# Editing an antibody Fv against a CARD domain-containing protein

The target, a CARD domain-containing protein from Strepsirrhini, presents a site where lysines and arginines lie among hydrophobic side chains and exposed loop backbone. A binder must cover the nonpolar patches without leaving charges or backbone polar groups buried and unpaired.

Target sequence: MSNKILRKKRNLFIHSVGEGTINALLDDLLEDEVISQEEMYKVKYENSTVMDKARALIDFIIGKGPRASQKFIKHLCEEDPELASKLCLHLGKIGRSQIIFL

Starting Fv: VH: QVQLPESGPRLVKPSETLSLTCSVSGEWVDEFGVAWTWIRQHPGKGLEWIGNINFLGKTAYSPSLKTRLTISIDTSKNQFYLRLNSATAADTAVYYCAREVELEDEYERLYTIIDVWGQGTTVTVSS VL: DIVMTQSPLSLPVTPGEPASISCRSSQSLVDSNGLTLLDWYLQKPGQSPQLLIYLVSERYSGVPDRFSGSGSGTYFTLKISRVEAEDVGVYYCMQSLQVQNTFGQGTKVEIK

Predicted complex (target, then binder):
Amino acid sequence: MSNKILRKKRNLFIHSVGEGTINALLDDLLEDEVISQEEMYKVKYENSTVMDKARALIDFIIGKGPRASQKFIKHLCEEDPELASKLCLHLGKIGRSQIIFL
Amino acid sequence: QVQLPESGPRLVKPSETLSLTCSVSGEWVDEFGVAWTWIRQHPGKGLEWIGNINFLGKTAYSPSLKTRLTISIDTSKNQFYLRLNSATAADTAVYYCAREVELEDEYERLYTIIDVWGQGTTVTVSS
Amino acid sequence: DIVMTQSPLSLPVTPGEPASISCRSSQSLVDSNGLTLLDWYLQKPGQSPQLLIYLVSERYSGVPDRFSGSGSGTYFTLKISRVEAEDVGVYYCMQSLQVQNTFGQGTKVEIK
Repeated sequence: MSNKILRKKRNLFIHSVGEGTINALLDDLLEDEVISQEEMYKVKYENSTVMDKARALIDFIIGKGPRASQKFIKHLCEEDPELASKLCLHLGKIGRSQIIFL
Repeated sequence: QVQLPESGPRLVKPSETLSLTCSVSGEWVDEFGVAWTWIRQHPGKGLEWIGNINFLGKTAYSPSLKTRLTISIDTSKNQFYLRLNSATAADTAVYYCAREVELEDEYERLYTIIDVWGQGTTVTVSS
Repeated sequence: DIVMTQSPLSLPVTPGEPASISCRSSQSLVDSNGLTLLDWYLQKPGQSPQLLIYLVSERYSGVPDRFSGSGSGTYFTLKISRVEAEDVGVYYCMQSLQVQNTFGQGTKVEIK
């Protein structure tokens, strides 16, 4: 389940993510109604360091359960493919496009 | 319990588009680590993997079909679809939707299995 | 494309007797991490295919221990130690090394 995957990857996410990716994820999750405006405010403005913001964000999402965690993983894969790859969140065979010869 | 009923027209005229729906129940169609898969079986023949689509909307198609094939997903209806343009009699088959899941072994090595199959739907391409 | 070739294509059996099906791949099925990505499926008459064996030799949940798989590289074998009437159907090997999965032609197991 996606929340168990995020618990496993939690520390590497916190130590690897940049503030730009955090802000993009917050915007995406707000648009999807996974988080509220109040929750976005807490992550953005009640945490002073990038790592504290990352910690608050991933812990909110894990606590919301498997569906929220799945949406977080999807947005992370879209917004920061390099980080998603580092976290092993999907770049196995299923994550690859078929090679197309142009 | 995950179930994958296929639906769509059973008779398609040559040159028209073959369109099928797989309705996913018991799981979200955008679940992580899953690719939703179409496999077909010609009369009296073996299994042919056609293509799949993952939770990111990324597709992979059999090279022999890729110029005619579109697989898509609708998260609001929890469904995924097959469109095969310019149908010919050679496209007559039983079509299965299936779940292709990516798993880890005890050493975190990735592999896939096809663990859930729909019941299959017969499509005949004929005048 | 990786070509999967099964032998025999038809296998009449007597209940209680062993059965053996071979599968060859046109190239090695070993991935960069050392896994061998060869699976076996059974399609019973009038049914959808079902997974029997994955990773060459791992039995899927609920599969009886009379089914066993073995092999390496490009040559693989599925064995049924004592065939039962419920084991009739068409058996397929499949490679999952490439994004495009490919199946063998199938081996029809039927009672003599």

All structures and effects come from computational prediction, and none is measured. Binder residues carry H: (heavy chain) or L: (light chain), and unprefixed residues belong to the target. Numbering is sequential along each chain and follows no antibody convention. Each mutant is built on and compared with the incumbent, the best design so far.

## 1. H:Glu102 to Trp

In CDR-H3, H:Glu102 rests against Gly92 and Ile94 and hydrogen-bonds to the Lys93 backbone. Tryptophan here may render the binder less potent than the incumbent. The mutant has no reliable pose, but a bulky indole plausibly suits this exposed backbone less well than a carboxylate does.

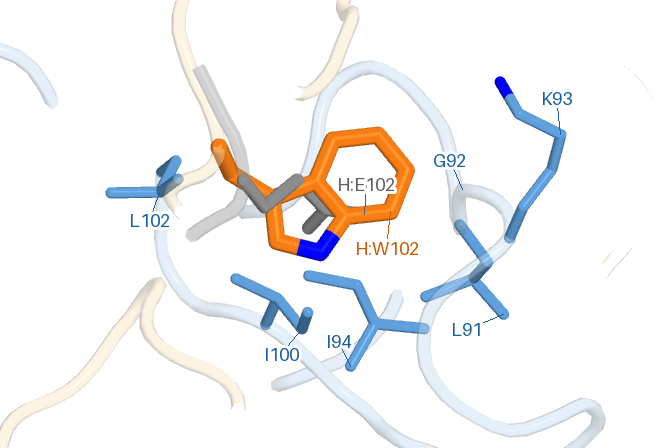
H:Glu102 to Trp beside Gly92, Lys93 and Ile94, with the old side chain gray, the new one orange and target residues blue. The close-ups each come from a single predicted structure, whose polar contacts are dashed; the discussion ignores those that don't recur across predictions.

## 2. H:Gly33 to Pro and H:Leu56 to Asp

H:Gly33 in CDR-H1 grazes Ile94, while H:Leu56 in CDR-H2 lies against Lys74 and Cys77. Predicted binding drops sharply, and no dependable pose emerges. Proline may distort its loop, or aspartate may give up useful nonpolar contact; the pair cannot be separated.

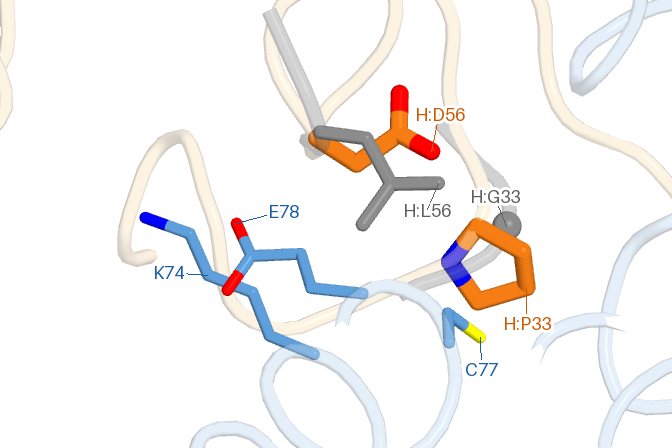
H:Leu56 to Asp and H:Gly33 to Pro, laid onto the earlier pose, with Lys74, Cys77 and Glu78.

## 3. H:Phe55 to Tyr and H:Leu110 to Ile

H:Phe55 in CDR-H2 contacts Lys74 and His90, and H:Leu110 in CDR-H3 only brushes Gly92. Predicted affinity turns out much lower. The complex is too uncertain to explain the loss, although burying the tyrosine hydroxyl without a partner is one possible cost.

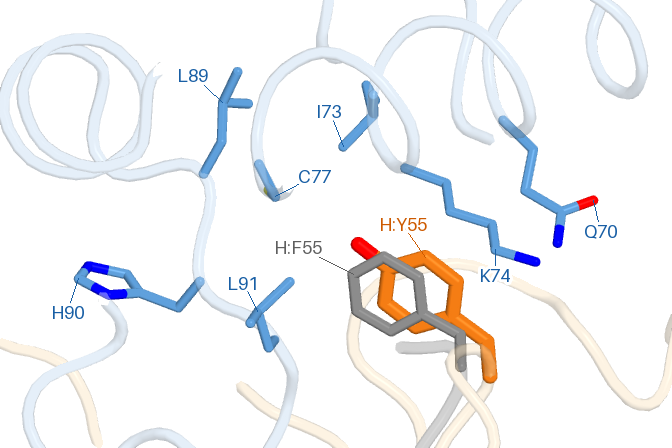
H:Phe55 to Tyr near Ile73, Lys74 and His90.

## 4. H:Trp28 to Arg

H:Trp28 in CDR-H1 lies across Pro66 and Arg67. Compared with the incumbent, arginine produces far looser modelled binding. No trustworthy pose results, but the likely problem is that a broad packing surface gives way to a positive charge beside Arg67.

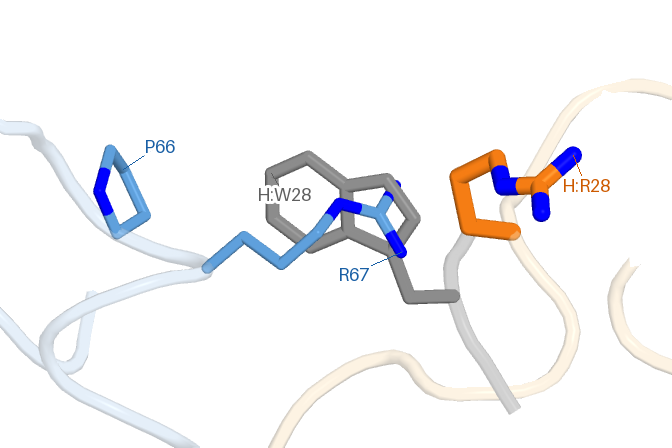
H:Trp28 to Arg beside Pro66 and Arg67.

## 5. H:Phe32 to Val and H:Lys58 to Leu

H:Phe32 in CDR-H1 contacts Ile5, Ile73 and Leu89, while H:Lys58 in CDR-H2 skims Gly95 and Ser97. The computed verdict is greatly improved binding, and this mutant becomes the incumbent.

The pose shifts, placing H:Val32 against Gln70 and Ile73 and H:Leu58 against Ile94 and Gln98. H:Gly33 gains a backbone-to-backbone hydrogen bond with His90, H:Phe55 reaches Leu91, and H:Glu102 forms a salt bridge with Arg96. In exchange, H:Ala35 loses its packing on Ile94, and the bonds from H:Asn54 and H:Glu102 to the Ile94 and Lys93 backbones, respectively, disappear. Valine may let the loop settle closer, while leucine removes a positive charge near a basic site. Neither edit can be credited alone.

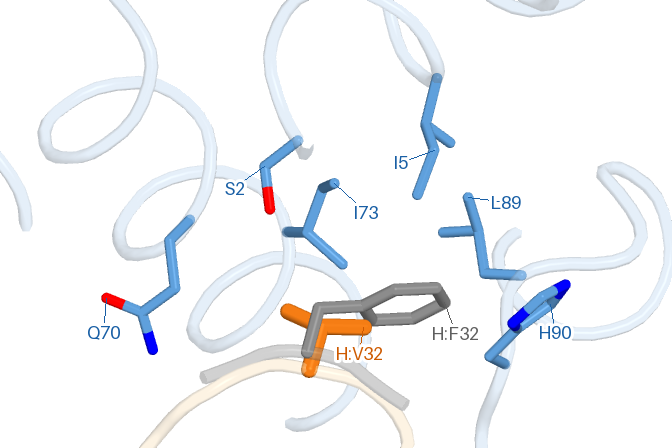
H:Phe32 to Val among Ile5, Gln70, Ile73 and Leu89.

## 6. H:Thr112 to Asp

H:Thr112 in CDR-H3 sits against Lys93. Aspartate is predicted to make the binder more potent and is carried forward. It keeps that contact and adds a salt bridge to Arg96, which probably accounts for the gain.

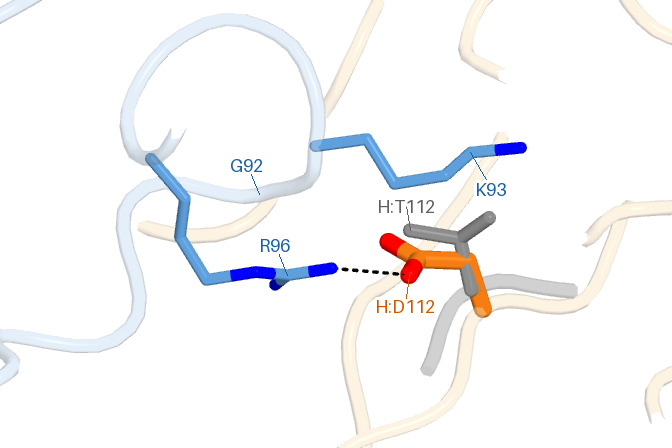
H:Thr112 to Asp beside Lys93 and Arg96.

## 7. H:Glu102 to Arg and L:Ser96 to Ala

H:Glu102 now contacts His90, bonds to the Leu91 and Gly92 backbones and pairs with Arg96. L:Ser96 in CDR-L3 binds Lys93 through its own backbone. Modelled binding falls steeply.

L:Ala96 retains its bond, whereas H:Arg102 merely lies against Gly92 and Ile99. Also lost are the contacts of H:Phe55 with Ile73, H:Leu110 with Arg96 and L:Asn101 with Lys93. Charge reversal near Arg96 is the likelier cause, though it is not isolated.

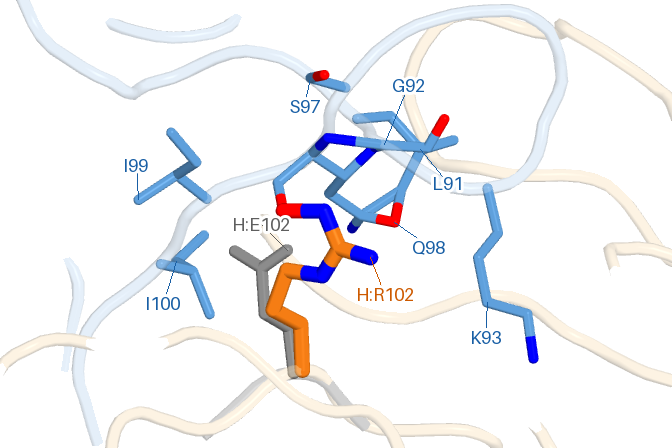
H:Glu102 to Arg near Leu91, Gly92 and Ile99.

## 8. H:Leu110 to Pro

H:Leu110 now touches His90 and Arg96. Predicted affinity is essentially unchanged, so the incumbent stays. Proline keeps only the Arg96 contact. L:Ser96 gains a hydrogen bond to Lys93, while those from H:Thr59 to Gln98 and H:Glu102 to Leu91 vanish. The leucine's longer reach appears dispensable.

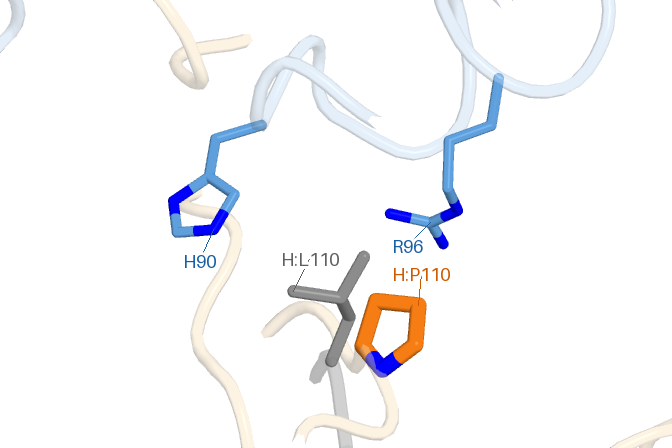
H:Leu110 to Pro beside His90 and Arg96.

## 9. H:Phe55 to Val and H:Leu56 to Pro

H:Phe55 covers Ile73, Lys74 and Leu91, and H:Leu56 covers Lys74 and Cys77. The pair produces much looser predicted binding, with no credible pose. Both replacements shrink this hydrophobic patch, and proline may also strain CDR-H2.

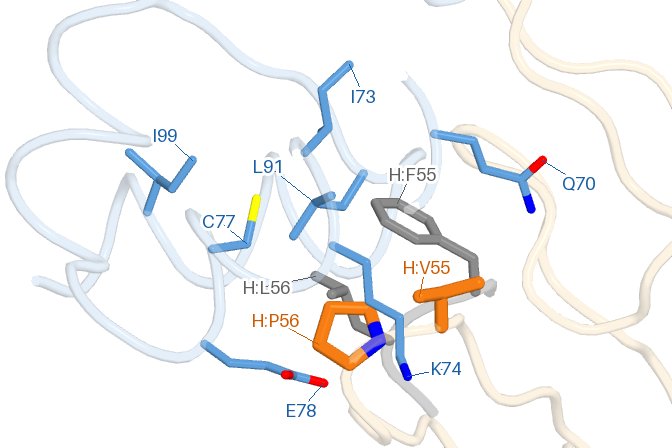
H:Phe55 to Val and H:Leu56 to Pro facing Ile73, Lys74, Cys77 and Leu91.

## 10. H:Ala35 to Asp and H:Leu110 to Pro

H:Ala35 in CDR-H1 scarcely reaches Ile94, and H:Leu110 touches His90 and Arg96. The computed verdict is improved binding, and both edits enter the incumbent.

H:Asp35 rests on Ile94 and hydrogen-bonds to the Lys93 and Ile94 backbones, while H:Pro110 contacts Arg96. H:Val32 gains Leu91 and H:Glu102 packs against Arg96, although H:Leu58 loses Gln98 and H:Glu102 its Leu91 bond. Because proline alone is neutral in mutant 8, the gain points to aspartate, probably through its pairing with exposed backbone NH groups.

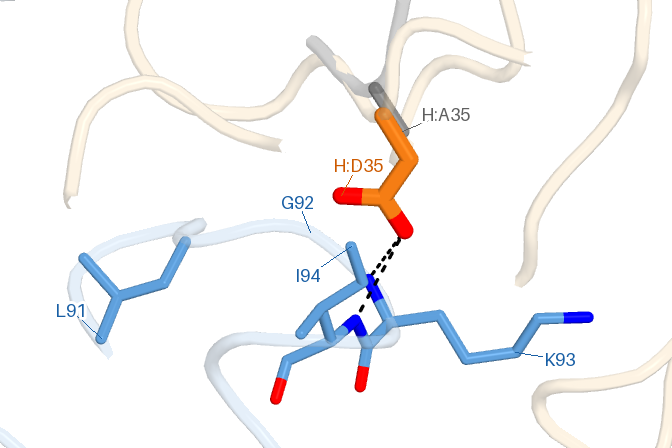
H:Ala35 to Asp beside Lys93 and Ile94.

## 11. H:Val32 to Phe and H:Val101 to Leu

H:Val32 contacts Gln70, Ile73 and Leu91, while H:Val101 in CDR-H3 has no lasting target contact. These edits may render the binder far less potent. The restored phenylalanine keeps Ile73 but trades Gln70 and Leu91 for Ser2, Ile5 and His90; H:Leu101 remains out of contact. Together with mutant 5, this suggests that the smaller residue fits position 32 better, though an indirect effect of H:Leu101 remains possible.

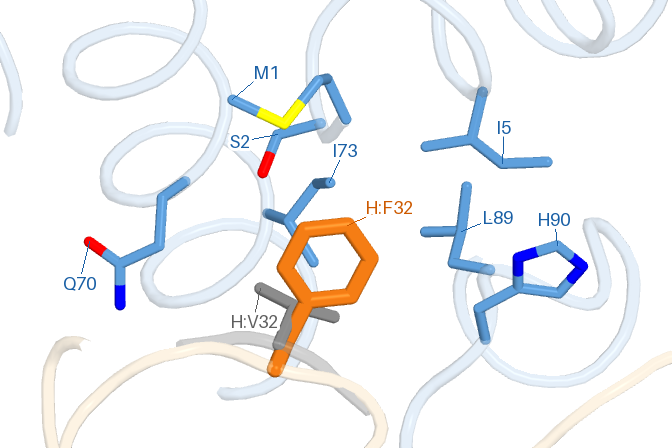
H:Val32 to Phe among Ser2, Ile5, Gln70, Ile73 and His90.

## 12. H:Leu58 to Tyr and H:Glu102 to Gln

H:Leu58 lies on Ile94. H:Glu102 contacts His90, bonds to the Gly92 backbone and pairs with Arg96. Predicted binding goes down.

Tyrosine spreads over Ile94, Gly95, Gln98, Ile99 and Leu102. Glutamine keeps the Gly92 bond and adds a backbone bond to His90, but its Arg96 salt bridge becomes a neutral hydrogen bond. H:Glu31 gains a bond to Ser2, and H:Glu104 loses one to His90. The missing charge may outweigh the wider contact, or tyrosine may itself fit poorly.

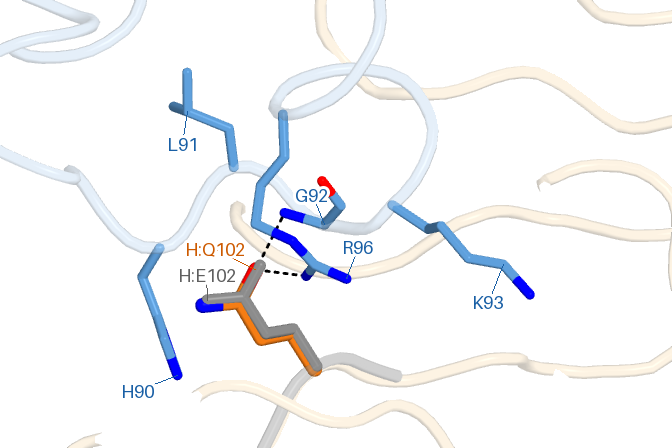
H:Glu102 to Gln beside His90, Gly92 and Arg96.

## 13. L:Gln98 to Lys and L:Val99 to Gly

In CDR-L3, the L:Gln98 backbone hydrogen-bonds to Lys93, and L:Val99 leans on the same lysine. Modelled affinity turns out about the same, and neither edit is kept. The backbone bond survives, glycine only grazes Lys93, and H:Leu58 regains Gln98. These light-chain side chains seem to contribute little.

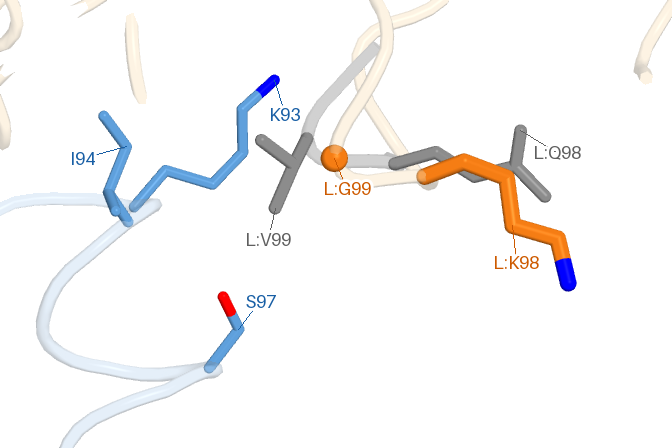
L:Val99 to Gly and L:Gln98 to Lys near Lys93, Ile94 and Ser97.

## 14. H:Asn54 to His and L:Asn101 to Gly

H:Asn54 in CDR-H2 touches Ile94, and L:Asn101 in CDR-L3 hydrogen-bonds to Lys93. The mutant shows far looser predicted binding. Histidine keeps Ile94, reaches Gly95 and bonds to the Leu91 backbone, but glycine loses Lys93. H:Val32 also leaves Leu91, and H:Phe55 leaves Ile73. Crowding by histidine, the missing lysine partner or both could be responsible.

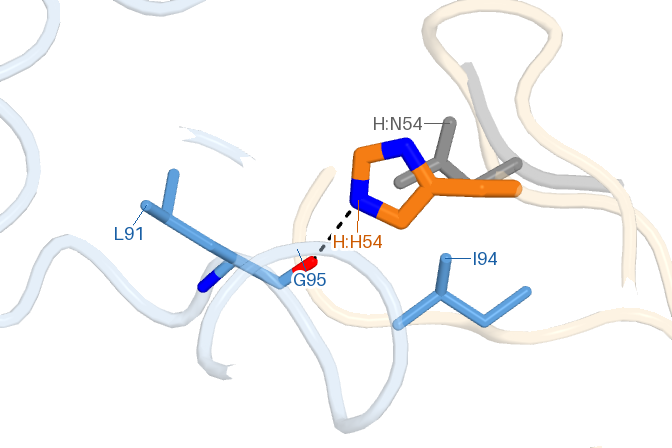
H:Asn54 to His near Leu91, Ile94 and Gly95.

## 15. H:Asp30 to Glu and H:Asn52 to His

H:Asp30 in CDR-H1 forms a salt bridge with Arg67 and bonds through its backbone to Gln70. H:Asn52 in CDR-H2 touches Ile94. The computed verdict is reduced binding. The salt bridge and Ile94 contact persist, but the Gln70 bond is lost, perhaps because either larger side chain nudges the loops out of place.

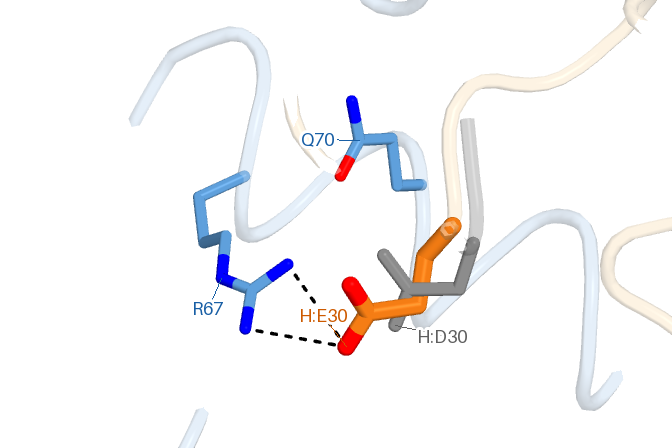
H:Asp30 to Glu beside Arg67 and Gln70.

## What the target wants

The best design is mutant 10, which carries H:Val32, H:Asp35, H:Leu58, H:Pro110 and H:Asp112. Its interface is modelled with confidence, and its predicted binding far exceeds that of the starting Fv.

Final Fv: VH: QVQLPESGPRLVKPSETLSLTCSVSGEWVDEVGVDWTWIRQHPGKGLEWIGNINFLGLTAYSPSLKTRLTISIDTSKNQFYLRLNSATAADTAVYYCAREVELEDEYERPYDIIDVWGQGTTVTVSS VL: DIVMTQSPLSLPVTPGEPASISCRSSQSLVDSNGLTLLDWYLQKPGQSPQLLIYLVSERYSGVPDRFSGSGSGTYFTLKISRVEAEDVGVYYCMQSLQVQNTFGQGTKVEIK

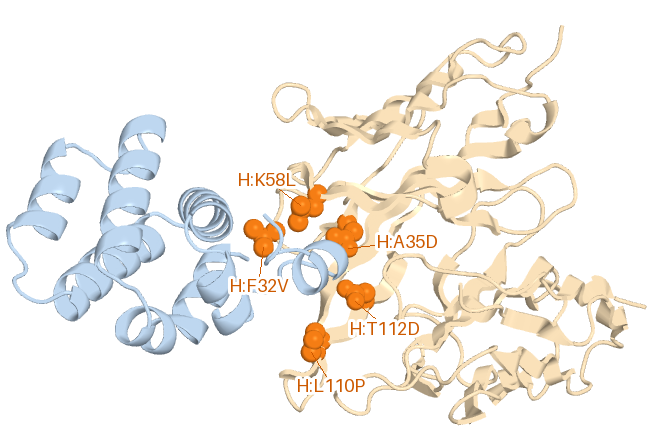
The final complex, with the target pale blue, the binder pale orange and side chains that differ from the start as orange spheres.

The predictions favor acidic side chains around the target's basic residues: H:Glu102 and H:Asp112 at Arg96, H:Glu100 at Lys93, H:Asp30 at Arg67, and H:Glu104 and H:Glu108 at Lys8. Of these, H:Glu100, H:Glu104 and H:Glu108 are untested. H:Asp35 suits the exposed backbone of Lys93 and Ile94, and CDR-L3 supplies further hydrogen bonds to Lys93.

For packing, the predictions favor H:Trp28 against Arg67, compact H:Val32 at Ile73 and Leu91, H:Phe55 and H:Leu56 over the helix bearing Lys74, and H:Leu58 on Ile94. Most of this evidence comes from paired edits. H:110, L:98 and L:99 appear more tolerant.

The changes to avoid are positive charge beside Arg67 or Arg96, loss of the carboxylate at H:102, disruption of the H:Phe55 and H:Leu56 patch, and probably extra bulk at H:32 or around Ile94, where added contacts do not bring better predicted binding.